The target is cofilin from the fungus Mycosarcoma maydis, a member of a family of small actin-binding proteins.

Target sequence: MSSGVKVSQECLDKFQELKLGKKIKYIIYSLNDKNTEIVVQNTSTSTSYDDFLAELPPTECRYAIYDFEYEKGDAGKRNKICFFSWSPDDAKIKPKMVFASSKDALRKALVGISTEIQGTDFSEVSYDTVLDKVSRSTF

The binder is an antibody Fv, which starts as: VH: QVQLVQSGAEVKKPGASVKVSCKAFGYKFDHTHMHWVRQAPGQGLEWVGWIFPFFGSTNYAQKFQGRVTMTRDTSISTAYMELSRLRSDDTAVYYCARTGGHYWALDIWGQGTMVTVSS VL: DIQMTQSPSSVSASVGDRVTIACRASESISSYLNWYQQRPGKAPQLLIYANSKLQSGVPSRFSGSGSGTDFTLTINSLQPEDFATYYCQQGDHGAATFGGGTKLEIK

Computed backbone of the complex, before any changes:
């Protein structure tokens, strides 16, 4: 059962900019104050994964897209578009429930996601954790 | 109550090093980036860098690369900034400040630590 | 690196006046802009985050606006406690880059 939350057009537009190799390297999404719509909270051109982690608050939920670049043996650099569902343990229960039930609305709208990462703690979204996951998805 | 408490004022000679501490209270220290910002007398705010205590990862302003080291001890919720090869123009109040995860906004600041570098 | 330019560097005003402080980024920023107030001898305090959102406990006479490269802080009906220095700050590219500050003095 979905929450009935809508996905703003900006969410789709910014995702398309990221997919087309424009300047955007990651996108942070959130629910608006009334929990009626998923909106773009921030975008960034930074290629630093640590900059991305700084956008994940310890007490609030966020969805995110990160264009993850990594080395794959002698084949050179690869990029994987990763979808993050950040639902930290210290977030309030009702916001977490709305966040969880709203995920599919956004996920279905963002075509081309290769990897999904669920994070409730920073160890689950560390660089090495994500690297390991995208490396296993070789095809 | 969320707060940041810094170590006391320091007086140093040129060429020495200084290490300033910042102890956090009332929140999960290792889950929030800690920034260091300095302010020379009568001057504006200058960002020095940040540390993410969970991983110990750091990011330094280019001006301070090679002279600054940021560390932490998560067992006592304390961040440290060490600045080496001090010069007279390093005289400043040094602040620690956390980001609350909202748009890189620095929502809680320490009281400041005066570092004076004089011969 | 993005540079933040504030104007004016100082302004004299009277209690009750309306004051506008500008902050300009050297290139369009994709992240949001934050504003701080610093009273003499005190640490800075967050006033406005995300261009226009008031931090908890900040009086409604403070407001922020702008996007892209051009941002403003407006203080309506100045009070005696508002005479301080104001800084803008952006976090794009992982840095907390500050403007040069605007000192607001009693005329």
């Amino acid at each position: 059962m979905s929450s009935g939350v809508k996905v703003s057009q900006e969410c789709l537009d910014k995702f398309q900019e990221l997919k087309l190799g424009k300047k955007i390297k990651y996108i942070i999404y959130s629910l608006n104050d009334k929990n009626t719509e998923i909106v773009v909270q921030n975008t960034s051109t930074s290629t630093s994964y640590d900059d991305f982690l700084a956008e994940l608050p310890p007490t609030e939920c966020r969805y995110a897209i990160y264009d993850f670049e990594y080395e794959k043996g002698d084949a050179g650099k690869r990029n994987k578009i990763c979808f993050f569902s950040w639902s930290p343990d210290d977030a309030k229960i009702k916001p977490k429930m709305v966040f969880a039930s709203s995920k599919d609305a956004l996920r279905k709208a963002l075509v081309g996601i290769s990897t999904e990462i669920q994070g409730t703690d920073f160890s689950e979204v560390s660089y090495d954790t994500v690297l390991d996951k995208v490396s296993r998805s070789t095809f | 109550q969320v707060q940041l408490v810094q170590s006391g004022a320091e007086v140093k000679k040129p060429g020495a090093s200084v290490k300033v501490s910042c102890k956090a209270f009332g929140y999960k220290f290792d889950h929030t980036h800690m920034h260091w910002v300095r302010q020379a007398p009568g001057q504006g705010l200058e960002w020095v860098g940040w540390i993410f205590p969970f991983f110990g990862s750091t990011n330094y302003a280019q001006k301070f690369q090679g002279r600054v080291t940021m560390t932490r001890d998560t067992s006592i919720s304390t961040a440290y900034m060490e600045l080496s090869r001090l010069r007279s123009d390093d005289t400043a109040v040094y602040y620690c400040a956390r980001t609350g995860g909202h748009y890189w906004a620095l929502d809680i600041w320490g009281q400041g630590t005066m570092v004076t570098v004089s011969s | 690196d993005i540079q933040m330019t504030q104007s004016p560097s100082s302004v004299s005003a009277s209690v009750g006046d309306r004051v506008t402080i500008a902050c300009r980024a050297s290139e369009s920023i994709s992240s949001y802009l934050n504003w701080y107030q610093q009273r003499p001898g005190k640490a800075p305090q967050l006033l406005i985050y995300a261009n226009s959102k008031l931090q908890s406990g900040v009086p409604s006479r403070f407001s922020g606006s702008g996007s892209g490269t051009d941002f403003t802080l407006t203080i309506n009906s100045l009070q005696p406690e508002d005479f301080a220095t104001y800084y803008c700050q952006q976090g794009d590219h992982g840095a907390a880059t500050f403007g040069g500050g605007t000192k607001l003095e009693i005329k």

The site on cofilin takes in a strand from Val40 to Ser44, a helical stretch from Asp50 to Glu55, the loop around Pro58 and a second helical patch at Phe122 and Ser123. Numbering is sequential along each chain, and antibody residues are marked heavy or light.

All structures and binding effects here are computed, not measured. Each mutant is built on and compared with the reference, the best design so far.

## Light Gly94 to asparagine

What does asparagine in place of light Gly94 do to the strength of the complex?

Result: It is predicted to weaken it greatly. The glycine backbone hydrogen-bonds to cofilin's Asp51, whereas the mutant cannot be placed reliably on the target. The loop may need glycine's small size or flexibility.

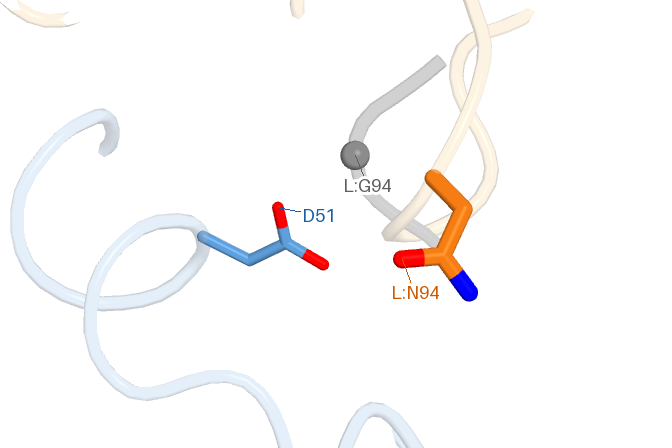
Asparagine in place of light Gly94 near cofilin's Asp51, with the old residue gray, the new one orange and target residues blue. In every panel, a dashed line is a polar contact in that particular model; a bond that most other predictions lack is treated as absent in the text.

## Light Ser30 to glutamine

What does glutamine in place of light Ser30 do to affinity for the target?

Result: Predicted affinity is essentially unchanged. Serine hydrogen-bonds to the backbone of cofilin's Thr43, while glutamine bonds to Thr43 through its own backbone and reaches Thr45. Heavy His102 gains hydrogen bonds and light Gly94 loses its bond, changes that may offset each other. Serine stays.

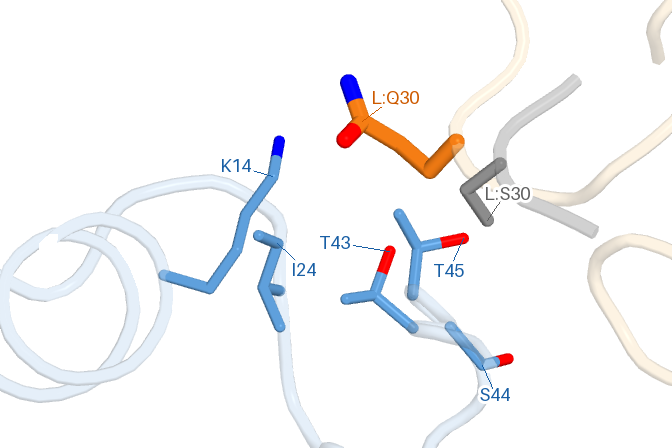
Glutamine in place of light Ser30, with cofilin's Thr43, Ser44 and Thr45.

## Light Gly94 to phenylalanine

If built, would a mutant with phenylalanine in place of light Gly94 beat the reference at binding?

Result: Probably not; it is predicted to fall far short. No dependable binding arrangement emerges to replace the one in which glycine bonds to cofilin's Asp51. Polar and aromatic replacements fare alike, which suggests a problem of space or backbone shape.

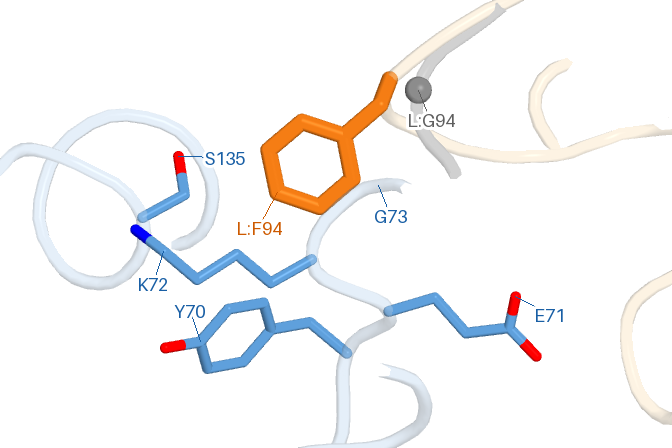
Phenylalanine in place of light Gly94, with the old binder overlaid on the new pose and cofilin's Tyr70 to Gly73 and Ser135 drawn.

## Light Tyr32 to glutamine

Would the antibody bind better or worse with glutamine in place of light Tyr32?

Result: Better, by prediction, and this mutant becomes the reference. Tyrosine only grazes cofilin's Val40, Gln41 and Asn42, whereas glutamine settles against Asn42. A slimmer, flexible side chain may fit this polar strand more easily in this design, even though light Asp92 loses its hydrogen bond to cofilin's Ser44.

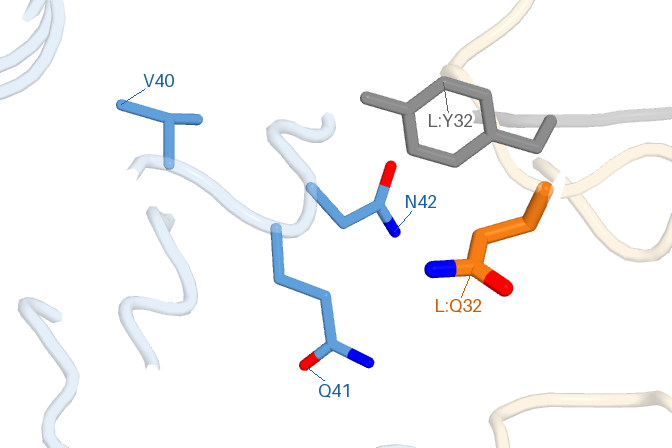
Glutamine in place of light Tyr32, with cofilin's Val40, Gln41 and Asn42.

## Heavy Trp104 to phenylalanine

How does phenylalanine in place of heavy Trp104 affect the strength of the complex?

Result: Nothing notable is predicted. Both rings rest on cofilin's Ala54, and phenylalanine also meets Glu55, while other contacts come and go. The larger ring seems unnecessary, but the reference stands.

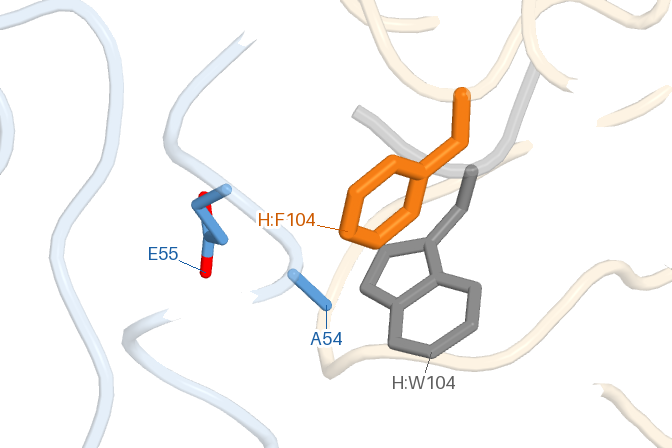
Phenylalanine in place of heavy Trp104, with cofilin's Ala54 and Glu55.

## Light Lys53 to asparagine

What happens to affinity with asparagine in place of light Lys53?

Result: Computed affinity stays about the same. Neither side chain holds a lasting contact with cofilin here, which probably explains the indifference. Heavy His102 picks up contacts to no evident benefit, and lysine stays.

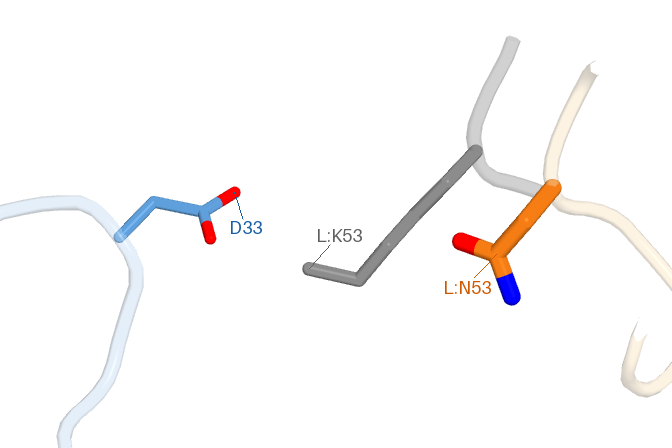
Asparagine in place of light Lys53, with cofilin's Asp33.

## Heavy His31 to serine

Would a mutant with serine in place of heavy His31 outbind the reference?

Result: Probably not; they are predicted to be even. Histidine lies against cofilin's Pro58 and Phe122, and serine keeps only Pro58. A hydrogen bond gained between light Ser30 and the backbone of cofilin's Thr43 may compensate. Histidine is retained.

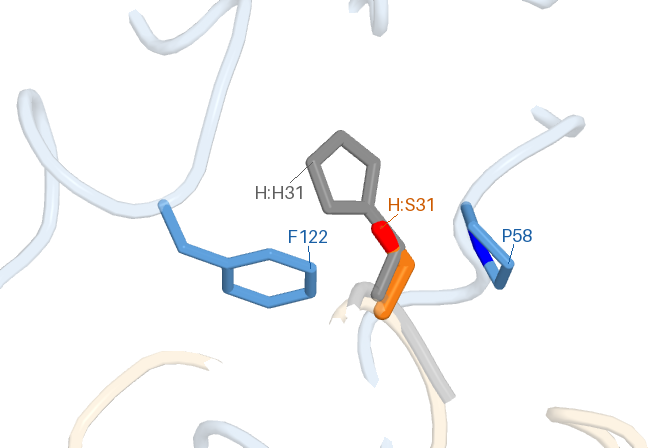
Serine in place of heavy His31, with cofilin's Pro58 and Phe122.

## Heavy Phe54 to isoleucine

Is binding better or worse with isoleucine in place of heavy Phe54?

Result: Far worse, according to the prediction. Phenylalanine sits against cofilin's Phe122 and Ser123, while the mutant yields no trustworthy pose. Hydrophobicity alone appears insufficient, perhaps because a branched side chain cannot mimic a flat ring.

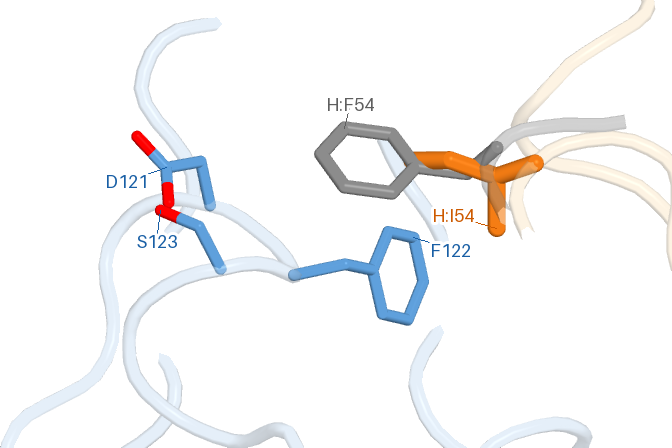
Isoleucine in place of heavy Phe54, with cofilin's Asp121, Phe122 and Ser123.

## Replacements in both chains

What happens to the strength of the complex with tyrosine in place of heavy Thr32, serine in place of heavy His102, phenylalanine in place of heavy Trp104 and tyrosine in place of light Gln32?

Result: The modelled complex is much stronger, and all four replacements enter the reference. Heavy Tyr32 leans on cofilin's Pro58, which threonine only skimmed. Heavy Ser102, like the histidine before it, makes only glancing contact near cofilin's Arg62. Heavy Phe104 keeps cofilin's Ala54 and adds Glu55. Light Tyr32 trades glutamine's contact with cofilin's Asn42 for one with Gln41, including a hydrogen bond to its backbone.

No single replacement can take the credit. Heavy Phe104 is neutral alone, and light tyrosine trails glutamine in the earlier comparison, so their value may depend on their neighbours.

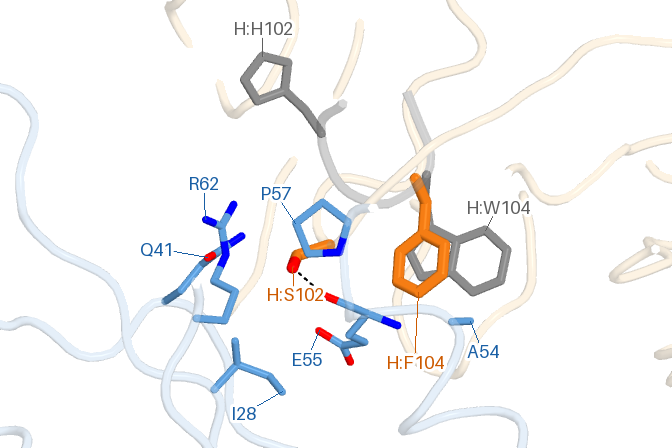
Serine in place of heavy His102 and phenylalanine in place of heavy Trp104, with the old binder overlaid on the new pose and cofilin's Ala54, Glu55, Pro57 and Arg62 drawn.

## Heavy Phe54 to methionine

What does methionine in place of heavy Phe54 do to affinity?

Result: It lowers predicted affinity, so phenylalanine stays. Methionine still touches cofilin's Phe122 but loses Ser123, and contacts gained elsewhere do not make up the difference. Together with the isoleucine mutant, this suggests a preference for an aromatic ring.

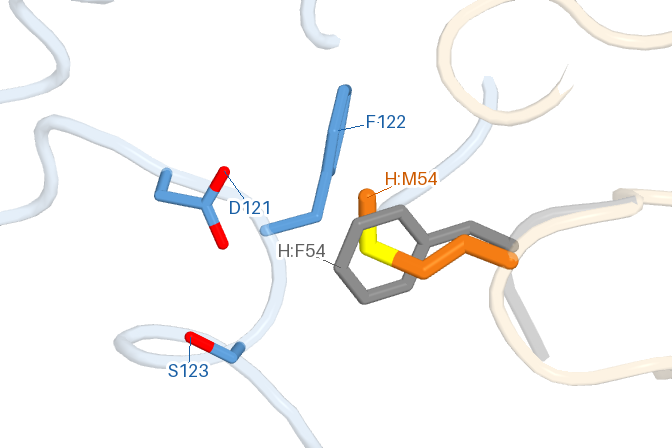
Methionine in place of heavy Phe54, with cofilin's Asp121, Phe122 and Ser123.

## Heavy Asn59 to lysine

Would an antibody with lysine in place of heavy Asn59 beat the reference?

Result: Most likely, yes; predicted binding improves, and lysine is carried forward. Asparagine hardly reaches cofilin's Asp51, while lysine lies against it and forms a salt bridge. Length and positive charge plausibly suit this acidic helix. Heavy Ser102 also gains a hydrogen bond to cofilin's Arg62.

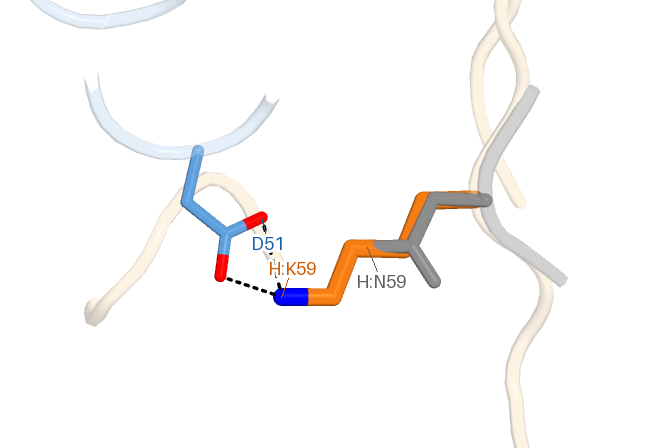
Lysine in place of heavy Asn59, with cofilin's Asp51.

## Heavy Phe104 to serine

Would binding be better or worse with serine in place of heavy Phe104?

Result: Neither; it is expected to be similar. Serine gives up the ring's contacts with cofilin's Ala54 and Glu55. Light Ser31 and light Tyr32 gain hydrogen bonds to the target's strand, while light His93 loses contacts. The ring appears dispensable, though the reference keeps it.

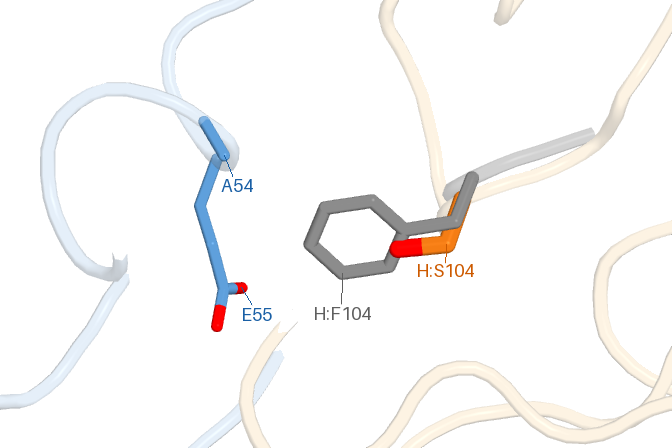
Serine in place of heavy Phe104, with cofilin's Ala54 and Glu55.

## Heavy His33 to valine

What does valine in place of heavy His33 do to the strength of the complex?

Result: It strengthens the predicted complex and joins the reference. Both residues touch cofilin's Ala54, but now heavy Trp50 meets Ala54 too, and heavy Phe52 meets both Leu53 and Ala54. The small nonpolar valine may let these rings close in on the helix.

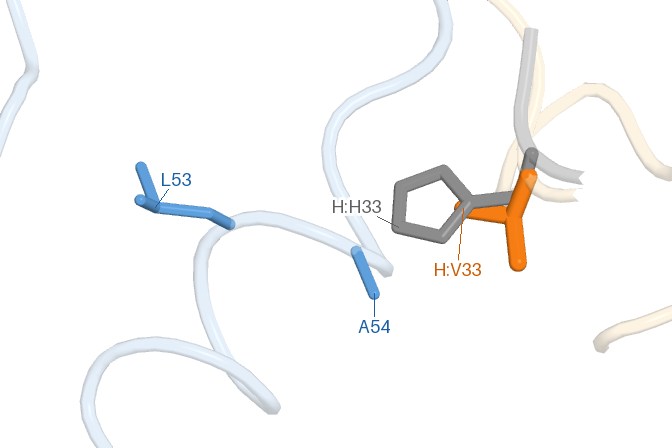
Valine in place of heavy His33, with cofilin's Leu53 and Ala54.

## Heavy Trp50 to valine

How does affinity respond to valine in place of heavy Trp50?

Result: Computed affinity falls, so tryptophan stays. Its broad ring spans cofilin's Asp50 and Ala54, whereas valine keeps no stable contact, probably because it is too short. Heavy Phe104 also loses touch with cofilin's Ala54.

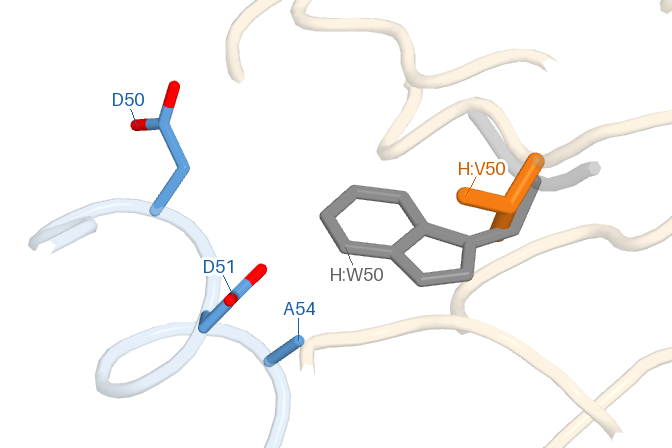
Valine in place of heavy Trp50, with cofilin's Asp50, Asp51 and Ala54.

## Light Ser30 to isoleucine

Would isoleucine in place of light Ser30 give a tighter binder than the reference?

Result: Probably not; the predictions put them level, and serine stays. Serine hydrogen-bonds to cofilin's Asn42 and the Thr43 backbone, while isoleucine merely brushes those residues. New hydrogen bonds from light Tyr32 and light Asp92 may cover the loss, although the aspartate also comes close to cofilin's like-charged Glu55.

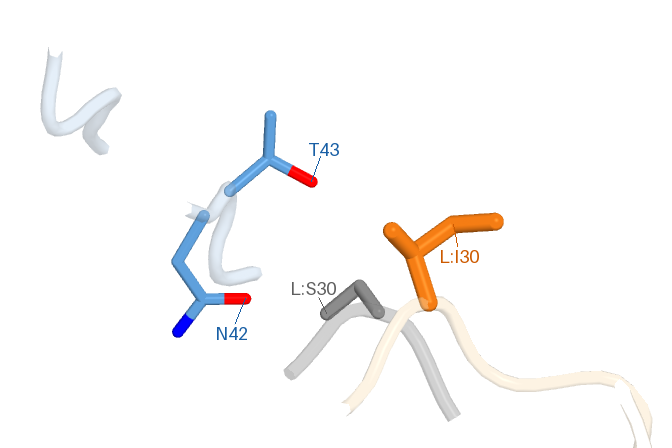
Isoleucine in place of light Ser30, with cofilin's Asn42 and Thr43.

## The final design

The best design overall is the mutant that introduces heavy Val33: VH: QVQLVQSGAEVKKPGASVKVSCKAFGYKFDHYVMHWVRQAPGQGLEWVGWIFPFFGSTKYAQKFQGRVTMTRDTSISTAYMELSRLRSDDTAVYYCARTGGSYFALDIWGQGTMVTVSS VL: DIQMTQSPSSVSASVGDRVTIACRASESISSYLNWYQQRPGKAPQLLIYANSKLQSGVPSRFSGSGSGTDFTLTINSLQPEDFATYYCQQGDHGAATFGGGTKLEIK

It differs from the start by Tyr32, Val33, Lys59, Ser102 and Phe104, all in the heavy chain. It is predicted to bind far better than the start, with a confidently modelled interface.

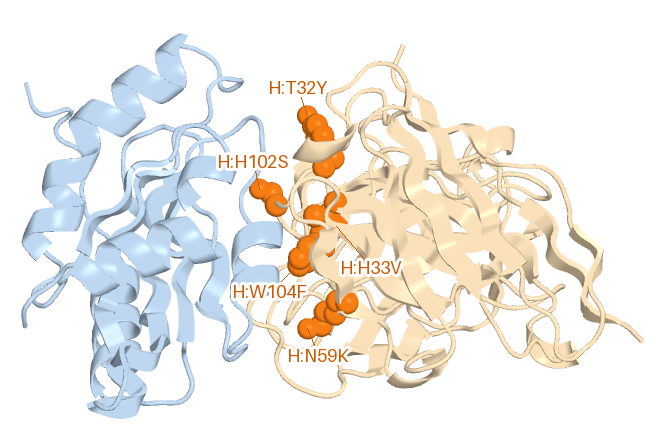
The final complex, with cofilin pale blue, the antibody pale orange and the side chains that differ from the start as orange spheres.

## What this cofilin wants from a binder

The predictions favor a largely aromatic heavy-chain surface over the target's two helical patches. They favor a ring at heavy 54 against cofilin's Phe122 and Ser123, a large side chain at heavy 50 across its Asp50 and Ala54, and a compact nonpolar one at heavy 33 alongside. A long, positive side chain at heavy 59 suits cofilin's Asp51. Heavy Phe52 and heavy Phe55 both touch the target's Leu53 and Phe122 but are never varied, and heavy Tyr32 and heavy Ser102 are supported only as part of a group.

Heavy 31, heavy 104, light 30 and light 53 tolerate the replacements tried, while the choice at light 32 may depend on context. The changes to avoid, by these predictions, are swapping the heavy Phe54 ring for an aliphatic side chain, shrinking heavy Trp50 to valine, and putting a bulkier residue in place of light Gly94.